# Shaping a nanobody against a FeoA-like protein

The target is a ferrous iron transporter FeoA-like domain-containing protein from Sphingomonadales.

Target sequence: MTLDLLPIDQRARIVAVDWNALVPEEARRLRALGLEEGATVSVSHRGVAGGRDPIAIAIGRMTIAVRRAHAIAMEVSPL

The site spans helices, strands and loops, with hydrophobic patches bordered by charged residues.

Starting nanobody: DVQLVESGGGLVQPGGSLRLSCAASGFAHLLQTMGWFRQAPGKEREFIGAIRVRSGKTYYAVSEKGRFTISRDNSKNTLYLQMNSLRPEDTAVYYCAAARVILIEFEPNWFSYWGQGTLVTVSS

Predicted complex (target, then binder):
């Protein structure tokens, strides 16, 4: 399943990232923050101002806001 | 809550320098991203640059690279914008903005907290 479909507070492991579907600079920033294959993540909340963007991703001690398109590029396996 | 107050704006000659400050108060320790925007008359709000609070990593709009420097004093919860080699085109209201999450895209709508703005006028 893709990360955008992961239920809130469900832990999952990133098993693949479609880096070619992402803007190169944004891909580099996500990777530098550890959002890559092997990472354990969860979704802490979704939406600002009534939208489904951004998606707030918890990884380690960080919370990172991403677009839905970023989350779609990340395949996850629930833990 | 978090409050942001900018200061240091004013009139400066072309080629001059100015340092803007943004004092963060209230629950400022919860901030993860801070940044600077500007808005010239009749234009959309423009991203200047941002800093990740914990790491100190900075990010700049491509157009502003080399002239502007962002820094932060963690002990005072104060964000700075050092502007050098100022031009009339830099005339704008400058805004401090902040978020409680790490941002990788610096869209105005993703910042939860905004200052009132400080006017910078670059003119002879």
């Amino acid at each position: 399943m893709t990360l955008d479909l992961l239920p809130i507070d469900q832990r999952a492991r990133i098993v693949a990232v479609d880096w070619n579907a992402l803007v190169p600079e944004e891909a580099r920033r996500l990777r530098a923050l550890g959002l890559e294959e092997g990472a354990t993540v969860s979704v802490s909340h979704r939406g600002v101002a009534g939208g489904r963007d951004p998606i707030a991703i918890a990884i380690g001690r960080m919370t990172i806001a991403v677009r839905r398109a970023h989350a779609i590029a990340m395949e996850v396996s629930p833990l | 809550d978090v409050q942001l107050v900018e200061s240091g704006g004013g009139l400066v000659q072309p080629g001059g320098s100015l340092r803007l400050s943004c004092a963060a108060s209230g629950f400022a320790h919860l901030l993860q991203t801070m940044g600077w925007f500007r808005q010239a008359p009749g234009k959309e709000r423009e991203f200047i640059g941002a800093i990740r609070v914990r790491s100190g990593k900075t990010y700049y709009a491509v157009s502003e690279k080399g002239r502007f420097t962002i820094s932060r004093d963690n002990s005072k919860n104060t964000l700075y914008l050092q502007m050098n080699s100022l031009r009339p085109e830099d005339t704008a209201v400058y805004y401090c903005a902040a978020a409680r999450v790490i941002l990788i895209e610096f869209e105005p709508n993703w910042f939860s907290y905004w200052g009132q703005g400080t006017l910078v006028t670059v003119s002879s």

Numbering is sequential along each chain. The binder's CDR3 loop makes most of the starting contacts: Ile102 pairs with the backbone of target Thr63 and Ala65, while Ile104 rests against the helix bearing target Arg29 and Leu30. Structures and binding verdicts alike are predictions from a scored model, not measurements.

## The surface around target Arg67

How does the starting design fare with W110E? It ranks far worse, and the change is dropped. Binder Trp110 covers target Pro54, Ala65, Val66 and Arg67, whereas the mutant cannot be placed reliably. Glutamate probably makes a poor substitute for a broad ring on this largely nonpolar patch.

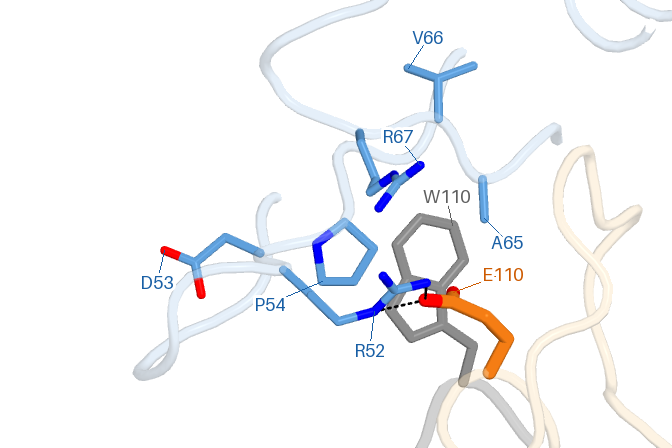
W110E beside target Pro54, Ala65, Val66 and Arg67, with the old side chain gray, the new one orange and target residues blue. The close-ups each come from a single predicted structure, whose polar contacts are dashed; the discussion ignores those that don't recur across predictions.

What does E105T do? It ranks far higher and becomes the best design so far. Binder Glu105 forms a salt bridge with target Arg67 but sits near the like-charged Glu26. Threonine hydrogen-bonds to Glu26 and still touches Arg67. Binder Ile104 trades target His70 for Glu26, and binder Phe106 gains target Arg29. Relieving the repulsion seems worth more than the salt bridge.

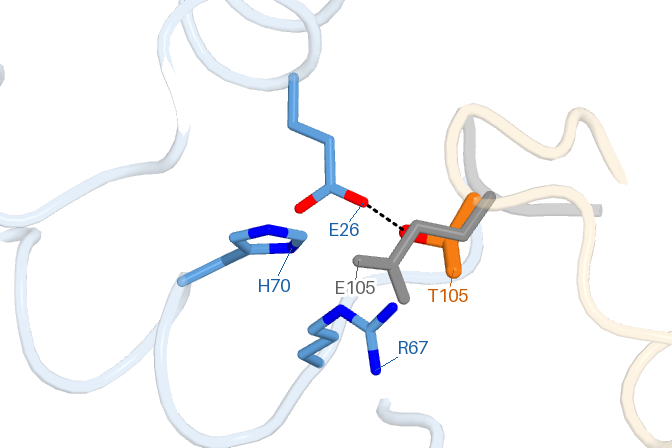
E105T among target Glu26, Arg67 and His70.

What follows from R52Y, L103I and W110L together? The rank is about the same, and none is kept. Binder positions 52 and 103 only graze the target, before and after. Leu110 retains just target Pro54 from the tryptophan's patch, while binder Ile104 leaves target Arg29 for Ile64 and His70. Gains may offset losses.

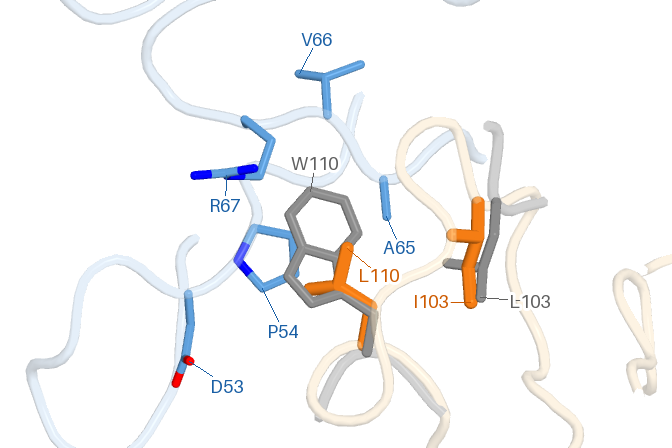
W110L and L103I with target Pro54, Ala65 and Arg67.

How do H29S and T105E compare with the best design so far? The mutant is far inferior by the score. Binder position 29 has no lasting contact either way. Glu105 restores the salt bridge with target Arg67 but again approaches Glu26, and the packing that binder Ile104 and Phe106 gain with threonine disappears. Repulsion is the likely cost.

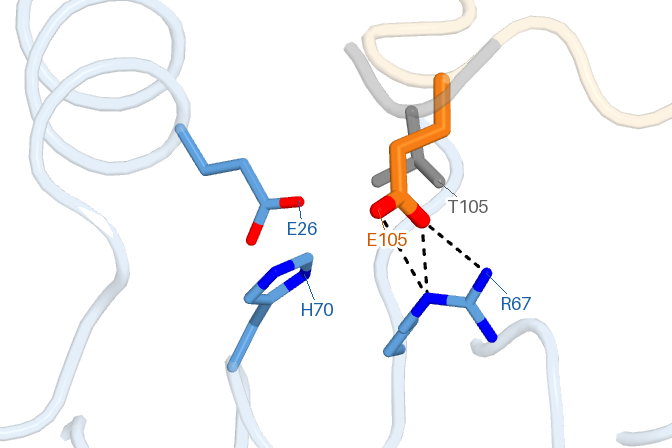
T105E beside target Glu26, Arg67 and His70.

Where does a mutant with R52K, F106E and E107S rank? It falls far lower, with no dependable placement. The changes remove the ring lying against target Arg29 and the acid paired with target Arg67, while binder Arg52 has only glancing contacts to lose. The individual costs cannot be separated.

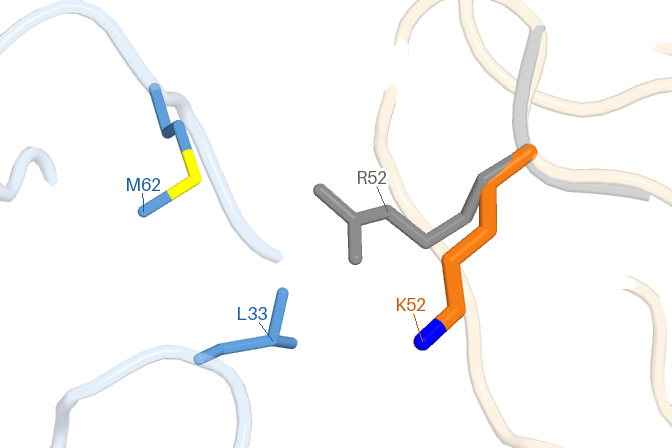
R52K, laid onto the earlier design's pose, near target Leu33 and Met62.

What about R52D with W110F? This pair underperforms in silico. Binder Phe110 keeps the tryptophan's patch except for target Asp53, and binder Asp52 loses the arginine's faint touch on target Leu33 and Met62. Binder Ile104 even gains packing, so the contacts do not clearly explain the decline.

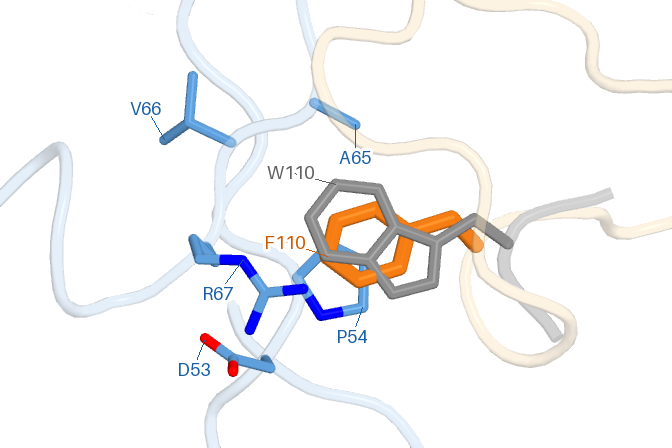
W110F against target Asp53, Pro54, Ala65, Val66 and Arg67.

How does the design respond to T105E and W110D? It becomes a far poorer predicted binder, with no trustworthy pose. One acid replaces the threonine bonded to target Glu26, and the other replaces the ring near target Asp53. Repulsion and lost packing plausibly add up.

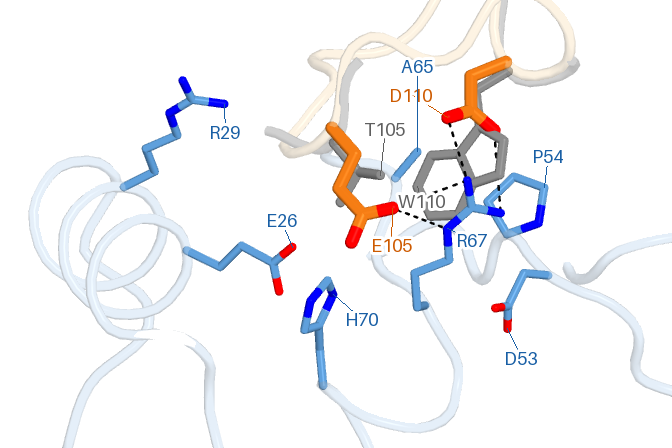
T105E and W110D with target Glu26, Asp53, Pro54 and Arg67.

## The target's strand and neighboring helix

What comes of K57T, V101L and W110F? The mutant ranks better, and all three changes carry forward. Binder Leu101 keeps valine's contact with target Thr63 and adds Ala65. Phe110 covers most of the tryptophan's patch, and binder position 57 stays off the interface. Leucine's longer reach may help, but it is not tested alone.

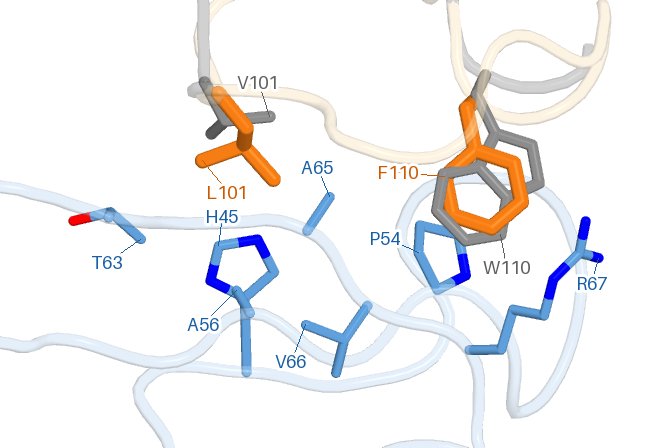
W110F and V101L with target Pro54, Thr63, Ala65 and Arg67.

How do L101A, T105H and F110Y fare together? They rank far worse, and the model finds no convincing pose. Alanine shortens the side chain on target Thr63 and Ala65, histidine adds bulk near Glu26, and tyrosine brings a hydroxyl to the Pro54 patch. Any of these could contribute.

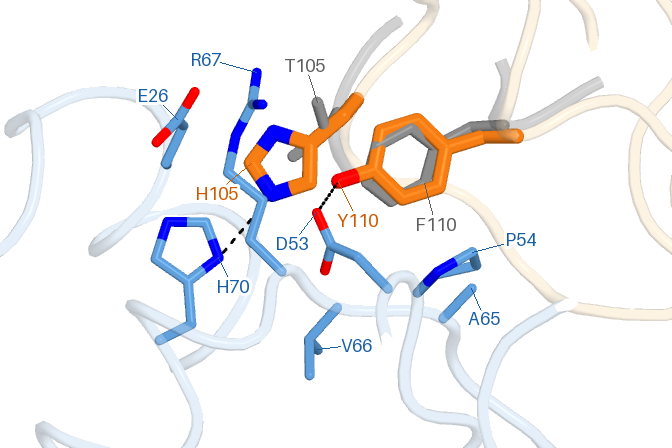
T105H and F110Y with target Glu26, Pro54, Ala65 and Arg67.

What happens with I104M alone? It underperforms by a wide margin in silico. Binder Ile104 nestles against target Glu26, Arg29 and Leu30, with a backbone hydrogen bond to Arg29, whereas the mutant has no reliable placement. Methionine is hydrophobic too, so isoleucine's compact, branched shape probably matters.

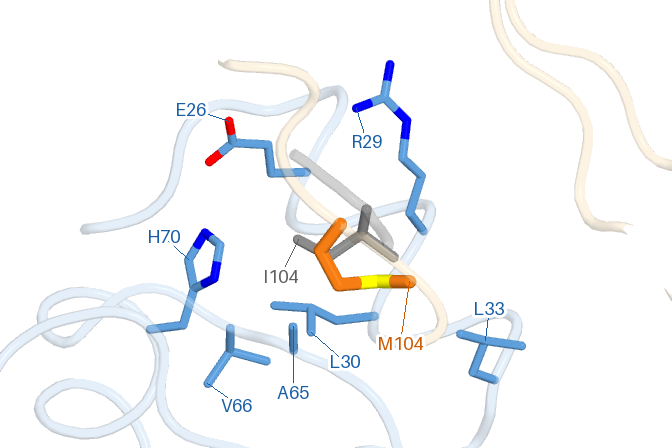
I104M beside target Glu26, Arg29, Leu30 and Leu33.

And F110L alone? It ranks lower. Binder Phe110 spans target Pro54, Ala65, Val66 and Arg67, but leucine reaches only Pro54, and binder Thr105 loses its contact with Arg67. New packing on target Leu33 and His70 elsewhere apparently fails to replace what the flat ring provides.

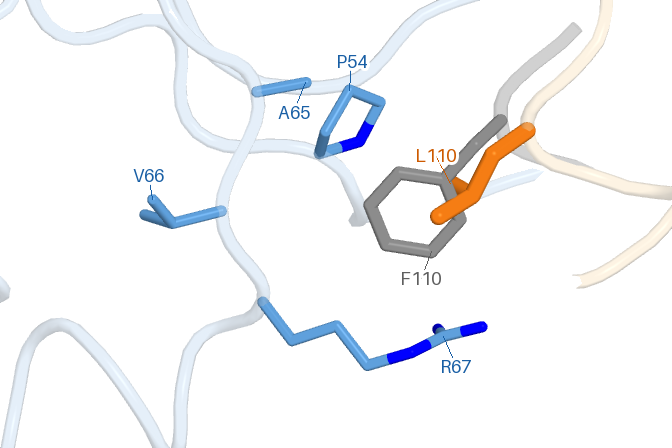
F110L over target Pro54, Ala65, Val66 and Arg67.

## The rim and center of the interface

What effect do R100K and N109H have? The mutant is superior by the score and becomes the best design so far. Binder position 100 makes no steady contact with either side chain, and position 109 merely shifts from brushing target Ala49 to brushing Asp53. These contacts do not explain the gain.

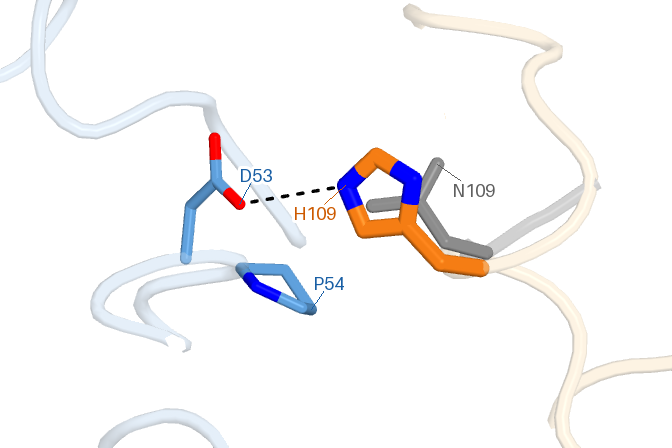
N109H near target Asp53 and Pro54.

Where do R52P, L101D and I102L leave the design? It ranks far lower. Binder Leu102 keeps the backbone pairing but loses target Leu33, and Pro52 gives up the arginine's light contacts. Binder Asp101 gains a hydrogen bond to target His45, yet puts a charge against Thr63 and Ala65. Burying that charge, loosening the packing or constraining CDR2 could each be costly.

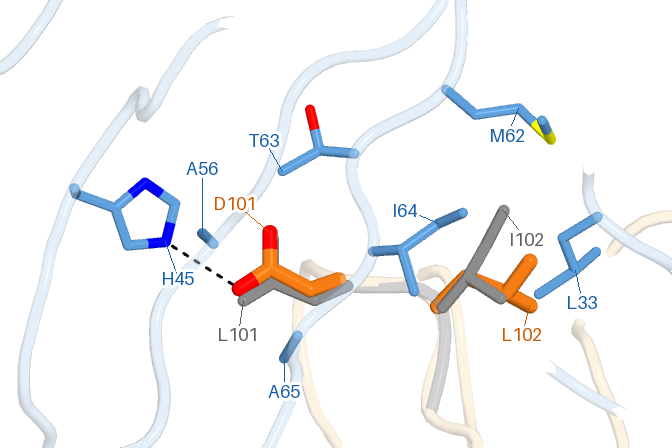
I102L and L101D with target Leu33, His45, Thr63 and Ala65.

How does H29S perform by itself? It ranks about level and is not kept. Neither side chain at this CDR1 position engages the target steadily, which points to T105E as the cause of the drop when the two are paired.

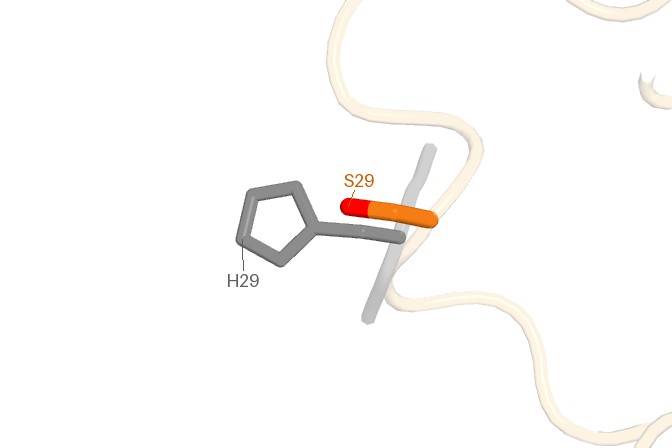
H29S, with no target residue close enough to draw.

What results from T105N, F106G and F110S? The mutant is a far poorer predicted binder, and its position on the target is uncertain. It lacks the rings that cover target Arg29 and the Pro54 patch, as well as the threonine bonded to Glu26. Lost packing is a plausible cause, though no change is isolated.

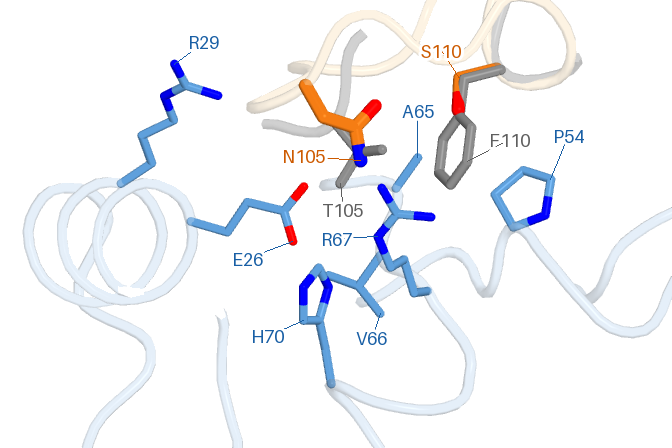
F110S and T105N, laid onto the earlier design's pose, with target Glu26, Pro54 and Arg67.

How does L101V with T105E compare? It ranks far worse. Binder Val101 still touches target Thr63 and Ala65, but Glu105 again faces target Glu26. As Glu105 pairs with target Arg67, binder Glu107 loses that salt bridge and Phe110 slips off target Ala65 and Val66. The two binder acids may compete for one arginine here.

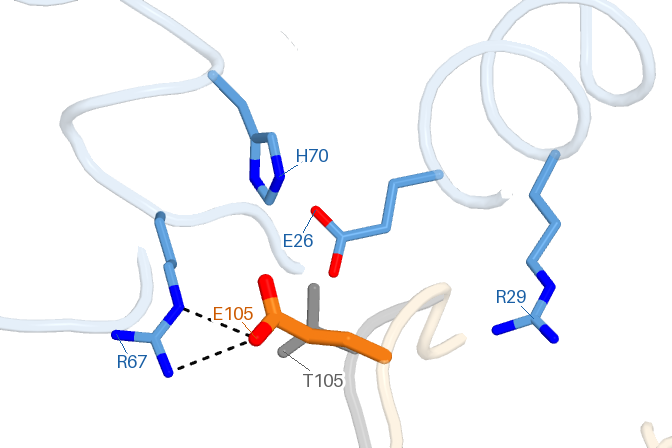
T105E among target Glu26, Arg29, Arg67 and His70.

What does L30S do? The rank is essentially unchanged, and leucine stays. Neither residue at this CDR1 position holds a contact with the target, which fits the neutral result.

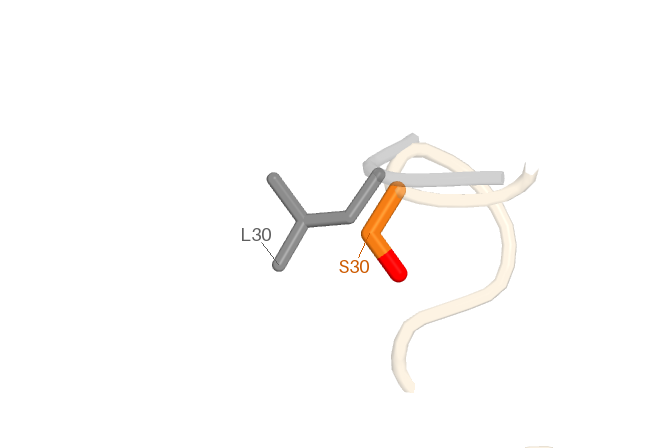
L30S, with no target residue near enough to show.

How do L101W and T105E perform together? They are far inferior by the score. Binder Trp101 extends leucine's contacts to target His45, Pro54 and Ala56, but Glu105 again sits by target Glu26. Binder Phe106 loses target Arg29, and binder Glu107 loses its salt bridge. Every mutant restoring Glu105 ranks far lower, so the tryptophan's own effect remains unknown.

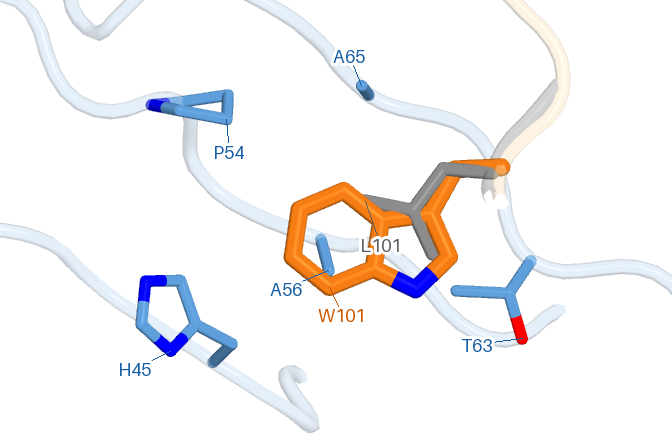
L101W with target His45, Pro54, Ala56, Thr63 and Ala65.

## The whole interface

The best design overall carries K57T, R100K, V101L, E105T, N109H and W110F. It ranks far better than the start, and its interface is predicted with confidence.

Final sequence: DVQLVESGGGLVQPGGSLRLSCAASGFAHLLQTMGWFRQAPGKEREFIGAIRVRSGTTYYAVSEKGRFTISRDNSKNTLYLQMNSLRPEDTAVYYCAAAKLILITFEPHFFSYWGQGTLVTVSS

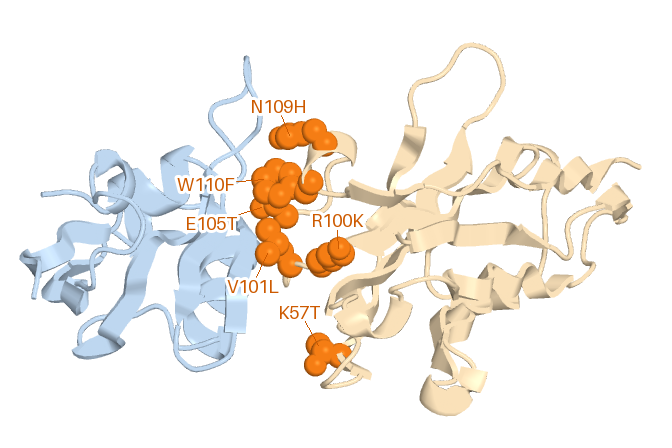
The final complex, with the target pale blue, the binder pale orange and side chains that differ from the start as orange spheres.

The predictions favor an interface carried by CDR3. Binder Ile102 pairs with the target strand and packs against Leu33, Met62 and Ile64, with a nonpolar leucine beside it at binder position 101. Against the target helix, they favor branched isoleucine at 104 and small, neutral threonine at 105, and the best design retains Phe106 on target Arg29. Binder Glu107 supplies the salt bridge to target Arg67, while phenylalanine or tryptophan at 110 covers the Pro54 patch.

The predictions argue against glutamate at binder position 105, an acid at 110 and methionine at 104, and less strongly against leucine at 110. Mutants that strip the ring from 106, or put alanine or aspartate at 101, also rank far lower, although those changes appear only alongside others.